The target is a putative pterin-4-alpha-carbinolamine dehydratase from an Actinomycetota bacterium.

Target sequence: MRYTPLDDEAARALPQLADWNIGDGSISREFQLRSFAVIADFVRDVISASDRLDHHPDIDIRYPNRVFIRVTTHAVGGLSTHDVELATEIDSISRRV

Starting minibinder: MDEEEKKKVAEAFLKALEEEAEKNPKLKEKLKGFKIKPQIVEFNDLPDALIVRLKKGGNSFVFVHQFQESLEESVKELKKEFKKFLKKIAQ

The two are predicted to dock like this:
């Protein structure tokens, strides 16, 4: 799957990334979940989606109920269309858990 | 939306920018020397996007429009987005 590069300014204008922090060629978001136990469900589903999309984030689990996620595309030295698609899927997962 | 309709949306942006520059001497002077590069970016599971880059040396502006279901709806949304973009350039 080919990575189409996106500069940070273009990424900021995409509505899919409205809730994400964008800078220095990466996007990030902190998710506050209902409980510590729900984190297991969220992270499992994020990992599953990442494998399906063949694009993987950094995932930091923070007690009591927060998960910090960062996405970038090393192959292009910044952001790509794949970061937007993964972020969109992660947002969808967060609403289902 | 097919490729010909997406090109018409890109053309609508370029026409709007030209028309606004003709009405507004400050805008016309500010845009002088900018190279304008439209690009259609494709996504697998999201709407494709029009990205228009305006560049002059170290100065740049970026306009983004995500294609709607129809040409008419895209042009309608583009007009709203364009007004916001003009305010950004004017600063």
């Amino acid at each position: 799957m080919r990575y189409t590069p996106l500069d940070d300014e273009a990424a900021r204008a995409l509505p899919q990334l409205a809730d994400w922090n964008i800078g220095d060629g990466s996007i990030s978001r902190e998710f506050q979940l209902r409980s510590f136990a729900v984190i297991a469900d969220f992270v499992r589903d994020v990992i599953s989606a990442s494998d399906r999309l063949d694009h993987h984030p950094d995932i930091d689990i923070r007690y009591p109920n927060r998960v910090f996620i960062r996405v970038t595309t090393h192959a292009v030295g910044g952001l790509s269309t794949h970061d937007v698609e993964l972020a969109t899927e992660i947002d969808s997962i967060s609403r289902r858990v | 939306m097919d490729e010909e309709e997406k090109k018409k949306v890109a053309e609508a942006f370029l026409k709007a920018l030209e028309e606004e520059a003709e009405k507004n001497p400050k805008l016309k002077e500010k845009l002088k020397g900018f190279k304008i590069k439209p690009q259609i970016v494709e996504f697998n599971d999201l709407p494709d996007a029009l990205i228009v880059r305006l560049k002059k040396g170290g100065n740049s502006f970026v306009f983004v429009h995500q294609f709607q279901e129809s040409l008419e709806e895209s042009v309608k949304e583009l007009k709203k987005e364009f007004k916001k973009f003009l305010k950004k350039i004017a600063q």

All structures and outcomes here are computed rather than measured, so read every effect on binding as a prediction.

## Mutant 1: V64G

V64 sits on the binder's third strand, against the target's A13 and L14. With glycine in its place, predicted affinity increases, making this the best design so far.

G64 only grazes A13, but its neighbors adjust. Binder I51 gains target L14, binder V62 shifts from target A10 to A13, and binder Q66 trades its hydrogen bond to target Q16 for packing. Removing the side chain probably lets the sheet settle more comfortably against the target.

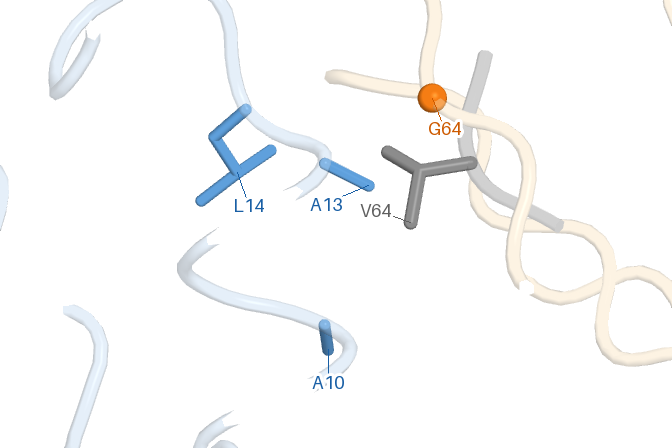
V64G near target A10, A13 and L14, with the old side chain in gray, the new residue in orange and target residues in blue. The close-ups each come from a single predicted structure, whose polar contacts are dashed; the description keeps to bonds found in a majority of the models.

## Mutant 2: L46S/A49Q/R53F/Q66S

In the binder, loop residue L46 rests on target V84, E85 and T88, and A49 brushes target L14. R53 forms a salt bridge with target D7, while Q66 lies against target Q16.

The mutant scores far below the best design so far and has no reliable modeled placement on the target. Giving up both hydrophobic packing and a charge pair could explain this, though no single mutation can be blamed.

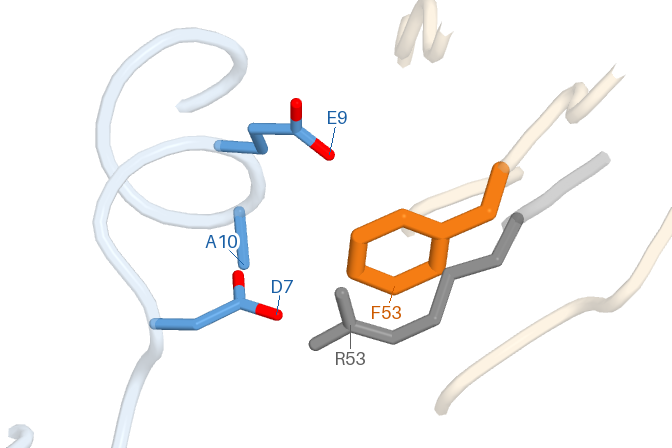
The R53F mutation, with target D7, E9 and A10.

## Mutant 3: N44D

Binder loop residue N44 hydrogen bonds to target E85 through its backbone. Aspartate leaves predicted affinity essentially unchanged and is not kept. The bond survives, now with a negative side chain near the negative E85. Because the contact uses the main chain, the side chain's identity may matter little.

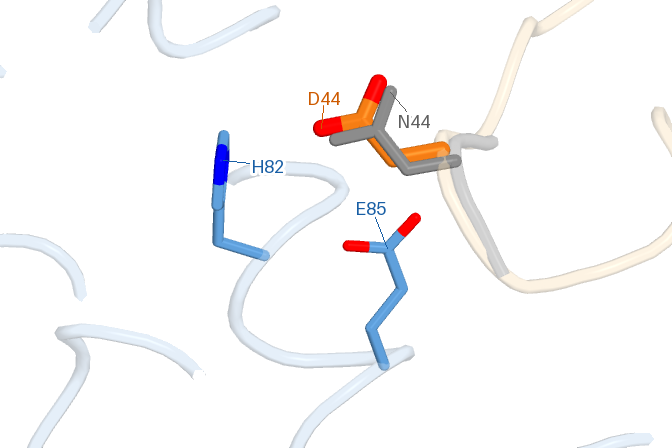
N44D beside target H82 and E85.

## Mutant 4: V62E

On the binder's third strand, V62 presses against target E9 and A13. Predicted affinity decreases sharply with glutamate, and the model no longer settles on a binding position. The likely trouble is a negative charge placed beside the acidic E9 and the nonpolar A13, neither of which can compensate for it. Valine stays.

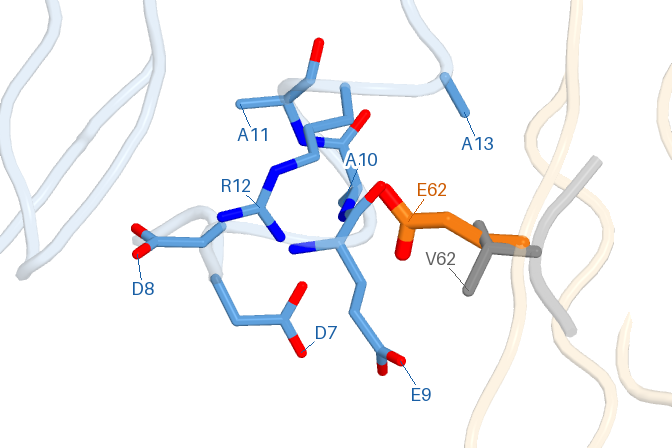
V62E overlaid on the earlier design's pose, with target D7, D8, E9, A10, A11, R12 and A13.

## Mutant 5: F43M

The ring of binder loop residue F43 covers target T81, V84 and E85. The methionine mutant scores below the best design so far. M43 holds on to T81 alone, and binder V41 also loses its contact with target L6. A slim, flexible chain seems unable to cover this stretch of helix as a broad ring does.

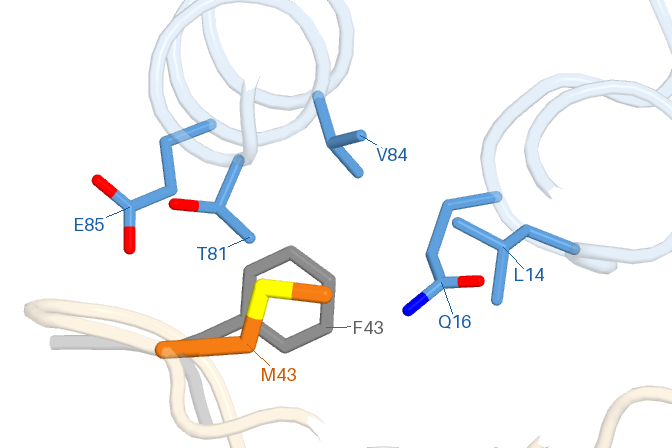
F43M among target L14, Q16, T81, V84 and E85.

## Mutant 6: P47L

P47, in the same binder loop, makes only glancing contact with target Q16. Changing it to leucine brings a large decrease in predicted affinity and leaves the binder's placement uncertain. Direct contacts don't explain this. Proline restricts the backbone, so it may hold the loop in the shape its neighbors need.

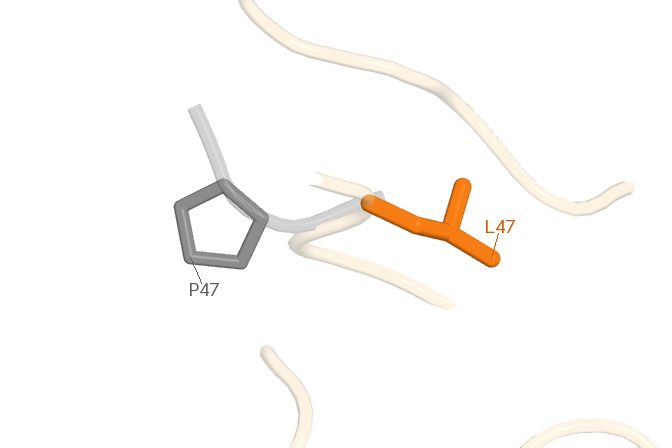
P47L, with no target residue near enough to be drawn.

## Mutant 7: N44D/I51V/S60A/F63Y

The backbone of binder N44 bonds to target E85, and I51 on the second strand leans on target L14. On the binder's third strand, S60 hydrogen bonds to target E9 and F63 skims target A13.

Together, the mutations score far below the best design so far, with no dependable model of the complex. N44D was tolerated alone, so suspicion falls on the others or on the combination. Shortening I51 and removing the S60 hydroxyl could each cost a contact.

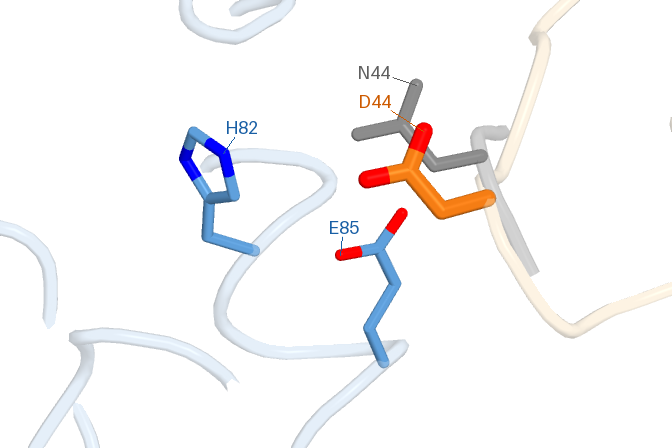
The N44D mutation from this set, with target H82 and E85.

## Mutant 8: G64F

Binder G64, which has no side chain, hardly reaches target A13. When phenylalanine fills the position, predicted affinity decreases steeply.

The ring meets target L14 and P15, and binder Q66 regains its hydrogen bond to target Q16. But binder L46 loses target V84 and T88, and binder I51 loses target L14. Bulk here probably props the surfaces apart, which also fits glycine's advantage over valine.

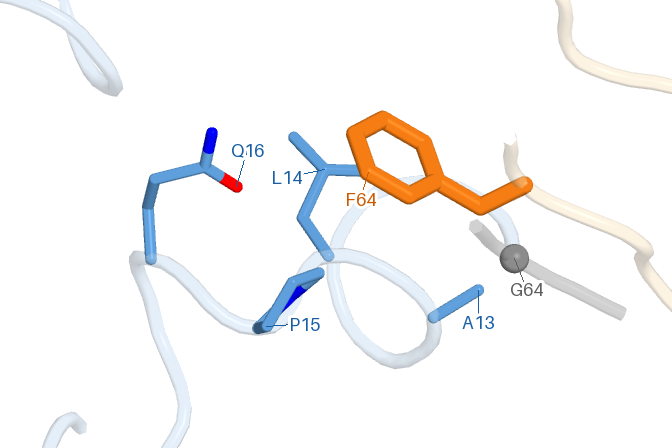
G64F with target A13, L14, P15 and Q16.

## Mutant 9: D45Q

D45 in the binder's loop makes a backbone hydrogen bond to target E85, while holding its own negative charge close by. Glutamine scores about level with the best design so far and is not adopted. Q45 keeps the bond and rests against E85, so simply removing the like charge appears to buy little.

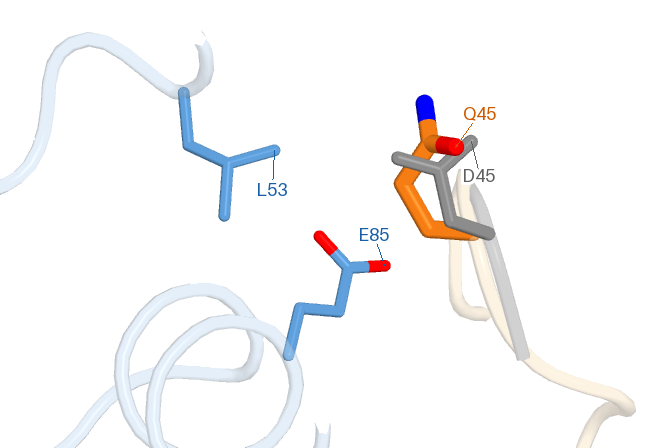
D45Q near target L53 and E85.

## Mutant 10: L46M

Binder L46 nestles against target V84, E85 and T88. Predicted affinity holds steady with methionine, and leucine is retained. M46 still touches V84 and E85, and exchanges T88 for target Q16. A hydrophobic side chain of similar size can apparently do much the same job.

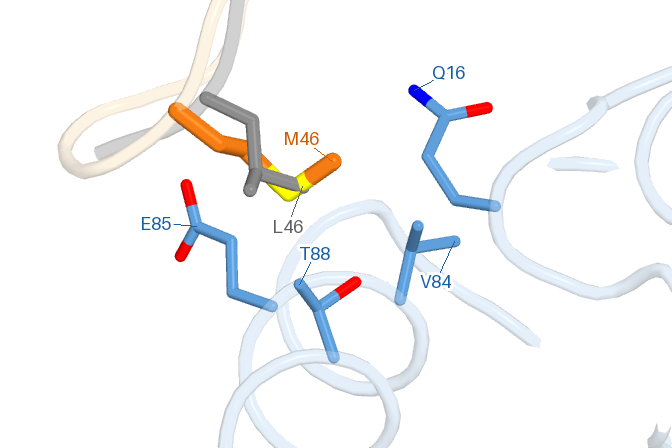
L46M with target Q16, V84, E85 and T88.

## Mutant 11: S60V

S60, on the binder's third strand, hydrogen bonds to target E9. With valine there, the design scores far below the best so far. The bond is gone and V60 scarcely meets E9. A short, branched, nonpolar side chain probably offers this glutamate nothing to replace the lost interaction.

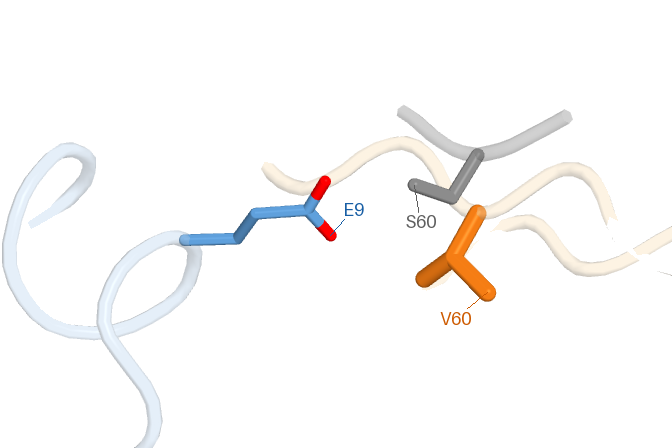
S60V next to target E9.

## Mutant 12: Q39E/E42P/N44E/D45N

Q39 on the binder's first strand has no consistent target contact, and loop residue E42 just brushes target T81. Binder N44 and D45 both bond to target E85 through their backbones. Predicted affinity increases, and all four mutations carry forward into the new best design so far.

Both backbone bonds remain, and N45 adds a further hydrogen bond to E85, while E44 brings a like charge near it. Binder E39 and P42 stay peripheral, and binder V41 loses target L6. The added bond may help, as may a loop stiffened by proline, but their effects can't be separated here.

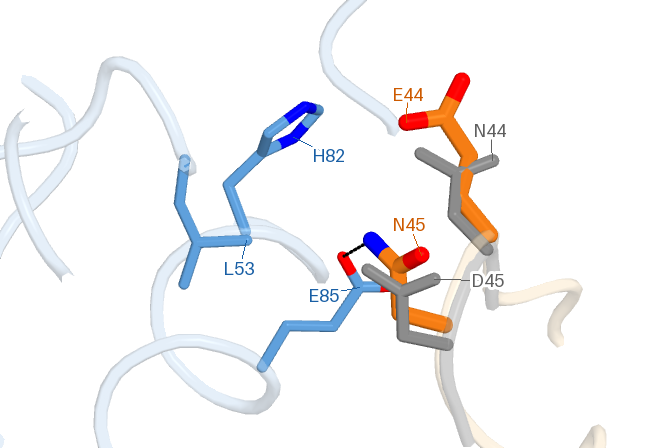
N44E/D45N with target L53, H82 and E85.

## Mutant 13: E44D

Binder E44 now supplies a backbone bond to target E85, with the two acidic side chains close together. Shortening it to aspartate makes no appreciable difference to predicted affinity, so glutamate stays. D44 has the same bond and the same nearby charge, again suggesting that the backbone is what counts here.

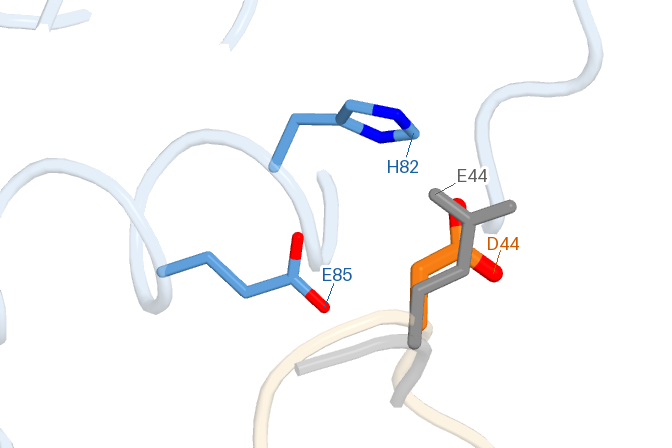
E44D beside target H82 and E85.

## Mutant 14: A49S

A49, on the binder's second strand, lightly touches target L14. The serine mutant scores above the best design so far and replaces it. S49 forms a hydrogen bond to target Q16, the likely source of the gain: a hydroxyl gives the glutamine a polar partner while adding very little bulk.

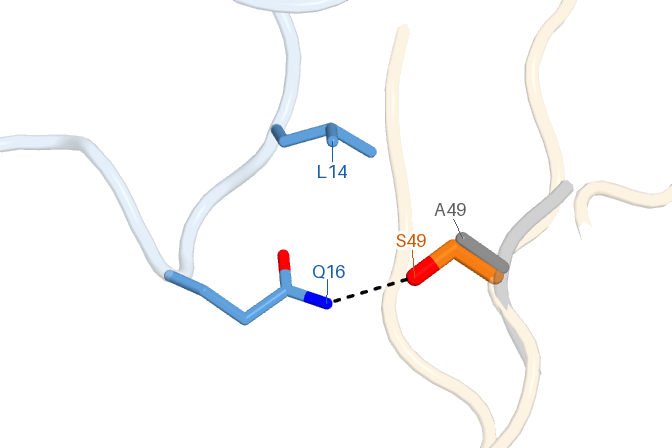
A49S with target L14 and Q16.

## Mutant 15: F63Y

F63 on the binder's third strand has only marginal contact with target A13. Tyrosine scores about the same and is not carried forward. Y63 touches A13 just as faintly, so its hydroxyl seems to add nothing to the interface. This also makes F63Y a less likely cause of the decrease in mutant 7.

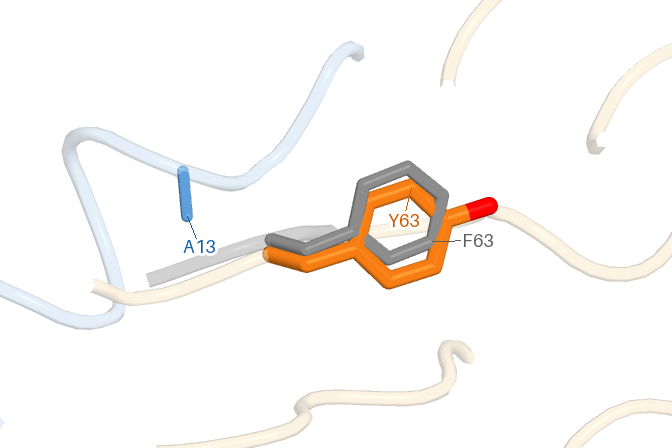
F63Y near target A13.

## Mutant 16: F43L

Binder F43 still spans target T81, V84 and E85. Swapping it for leucine greatly decreases predicted affinity. L43 reaches T81 and E85 but misses V84, as methionine did. Being hydrophobic is apparently not enough, and the site seems to need the reach and flat face of the ring.

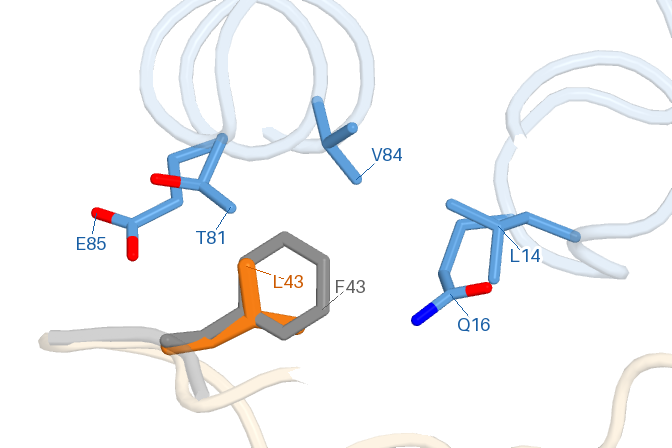
F43L among target L14, Q16, T81, V84 and E85.

## Mutant 17: F43Y/F61V/F63L/Q66V

This mutant changes binder F43, which lies on target T81, V84 and E85, along with part of the third strand. There, F61 and F63 graze target E9 and A13 respectively, and Q66 rests on target Q16.

It scores far below the best design so far, and no convincing bound arrangement emerges. The tyrosine hydroxyl may fit poorly, or the smaller strand residues may loosen the binder's own packing, but the cause is unresolved.

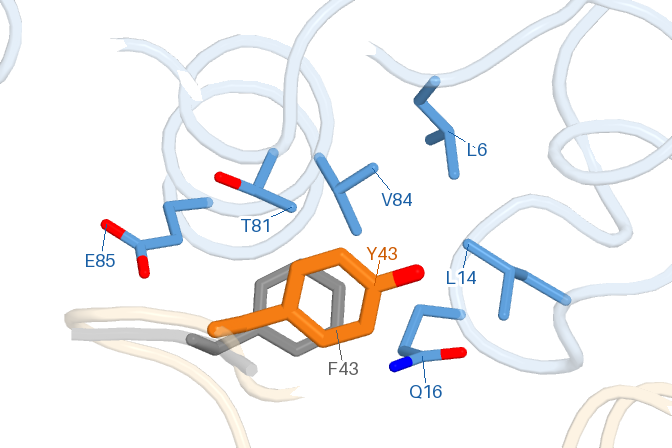
F43Y overlaid on the earlier design's pose, with target L6, L14, Q16, T81, V84 and E85.

## Mutant 18: S60R

Arginine replaces binder S60, the hydrogen bond partner of target E9. Predicted affinity is about unchanged, and serine is kept. R60 lies against E9 without that bond, so the bond itself looks replaceable. Taken with the valine result, this suggests that the position needs a polar side chain that stays engaged with E9.

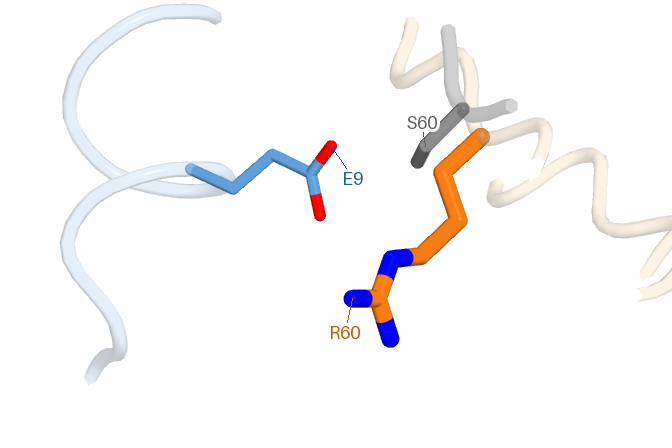
S60R next to target E9.

## The final design

The best design overall is mutant 14, which carries Q39E/E42P/N44E/D45N/A49S/V64G and scores far above the starting design, with a confidently predicted interface.

Final sequence: MDEEEKKKVAEAFLKALEEEAEKNPKLKEKLKGFKIKPEIVPFENLPDSLIVRLKKGGNSFVFGHQFQESLEESVKELKKEFKKFLKKIAQ

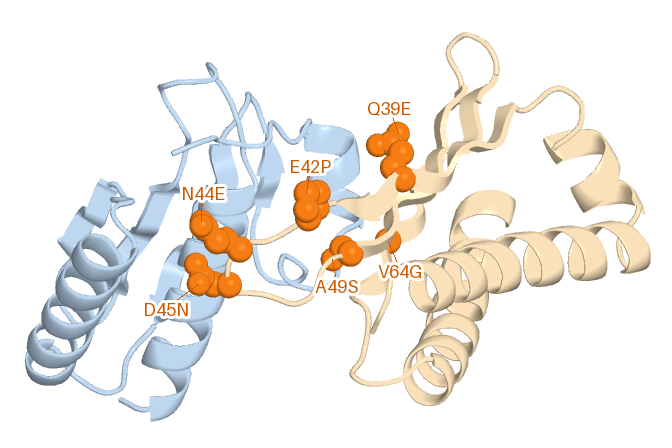
The final complex, with the target in pale blue, the binder in pale orange and side chains that differ from the start as orange spheres.

## What this target wants

Against the target helix bearing T81, V84, E85 and T88, the predictions favor a binder loop with phenylalanine at 43 and leucine or methionine at 46. Between them, the backbones of binder residues 44 and 45 bond to target E85 and tolerate several polar side chains, with N45 adding a bond of its own. Proline is preferred at 47, perhaps for loop shape.

Along the target's D7 to Q16 stretch, they favor a close-fitting sheet. Binder I51 and V62 provide hydrophobic packing, while G64 appears to leave room for it. Polar binder residues complete the interface: R53 pairs with target D7, serine or arginine at 60 meets target E9, and S49 and Q66 engage target Q16.

The predictions argue against bulk at binder position 64, a negative charge at 62, valine at 60, and loss of either the ring at 43 or the proline at 47. They also favor judging a mutation by the whole interface, since a larger side chain can gain contacts of its own while its neighbors lose theirs.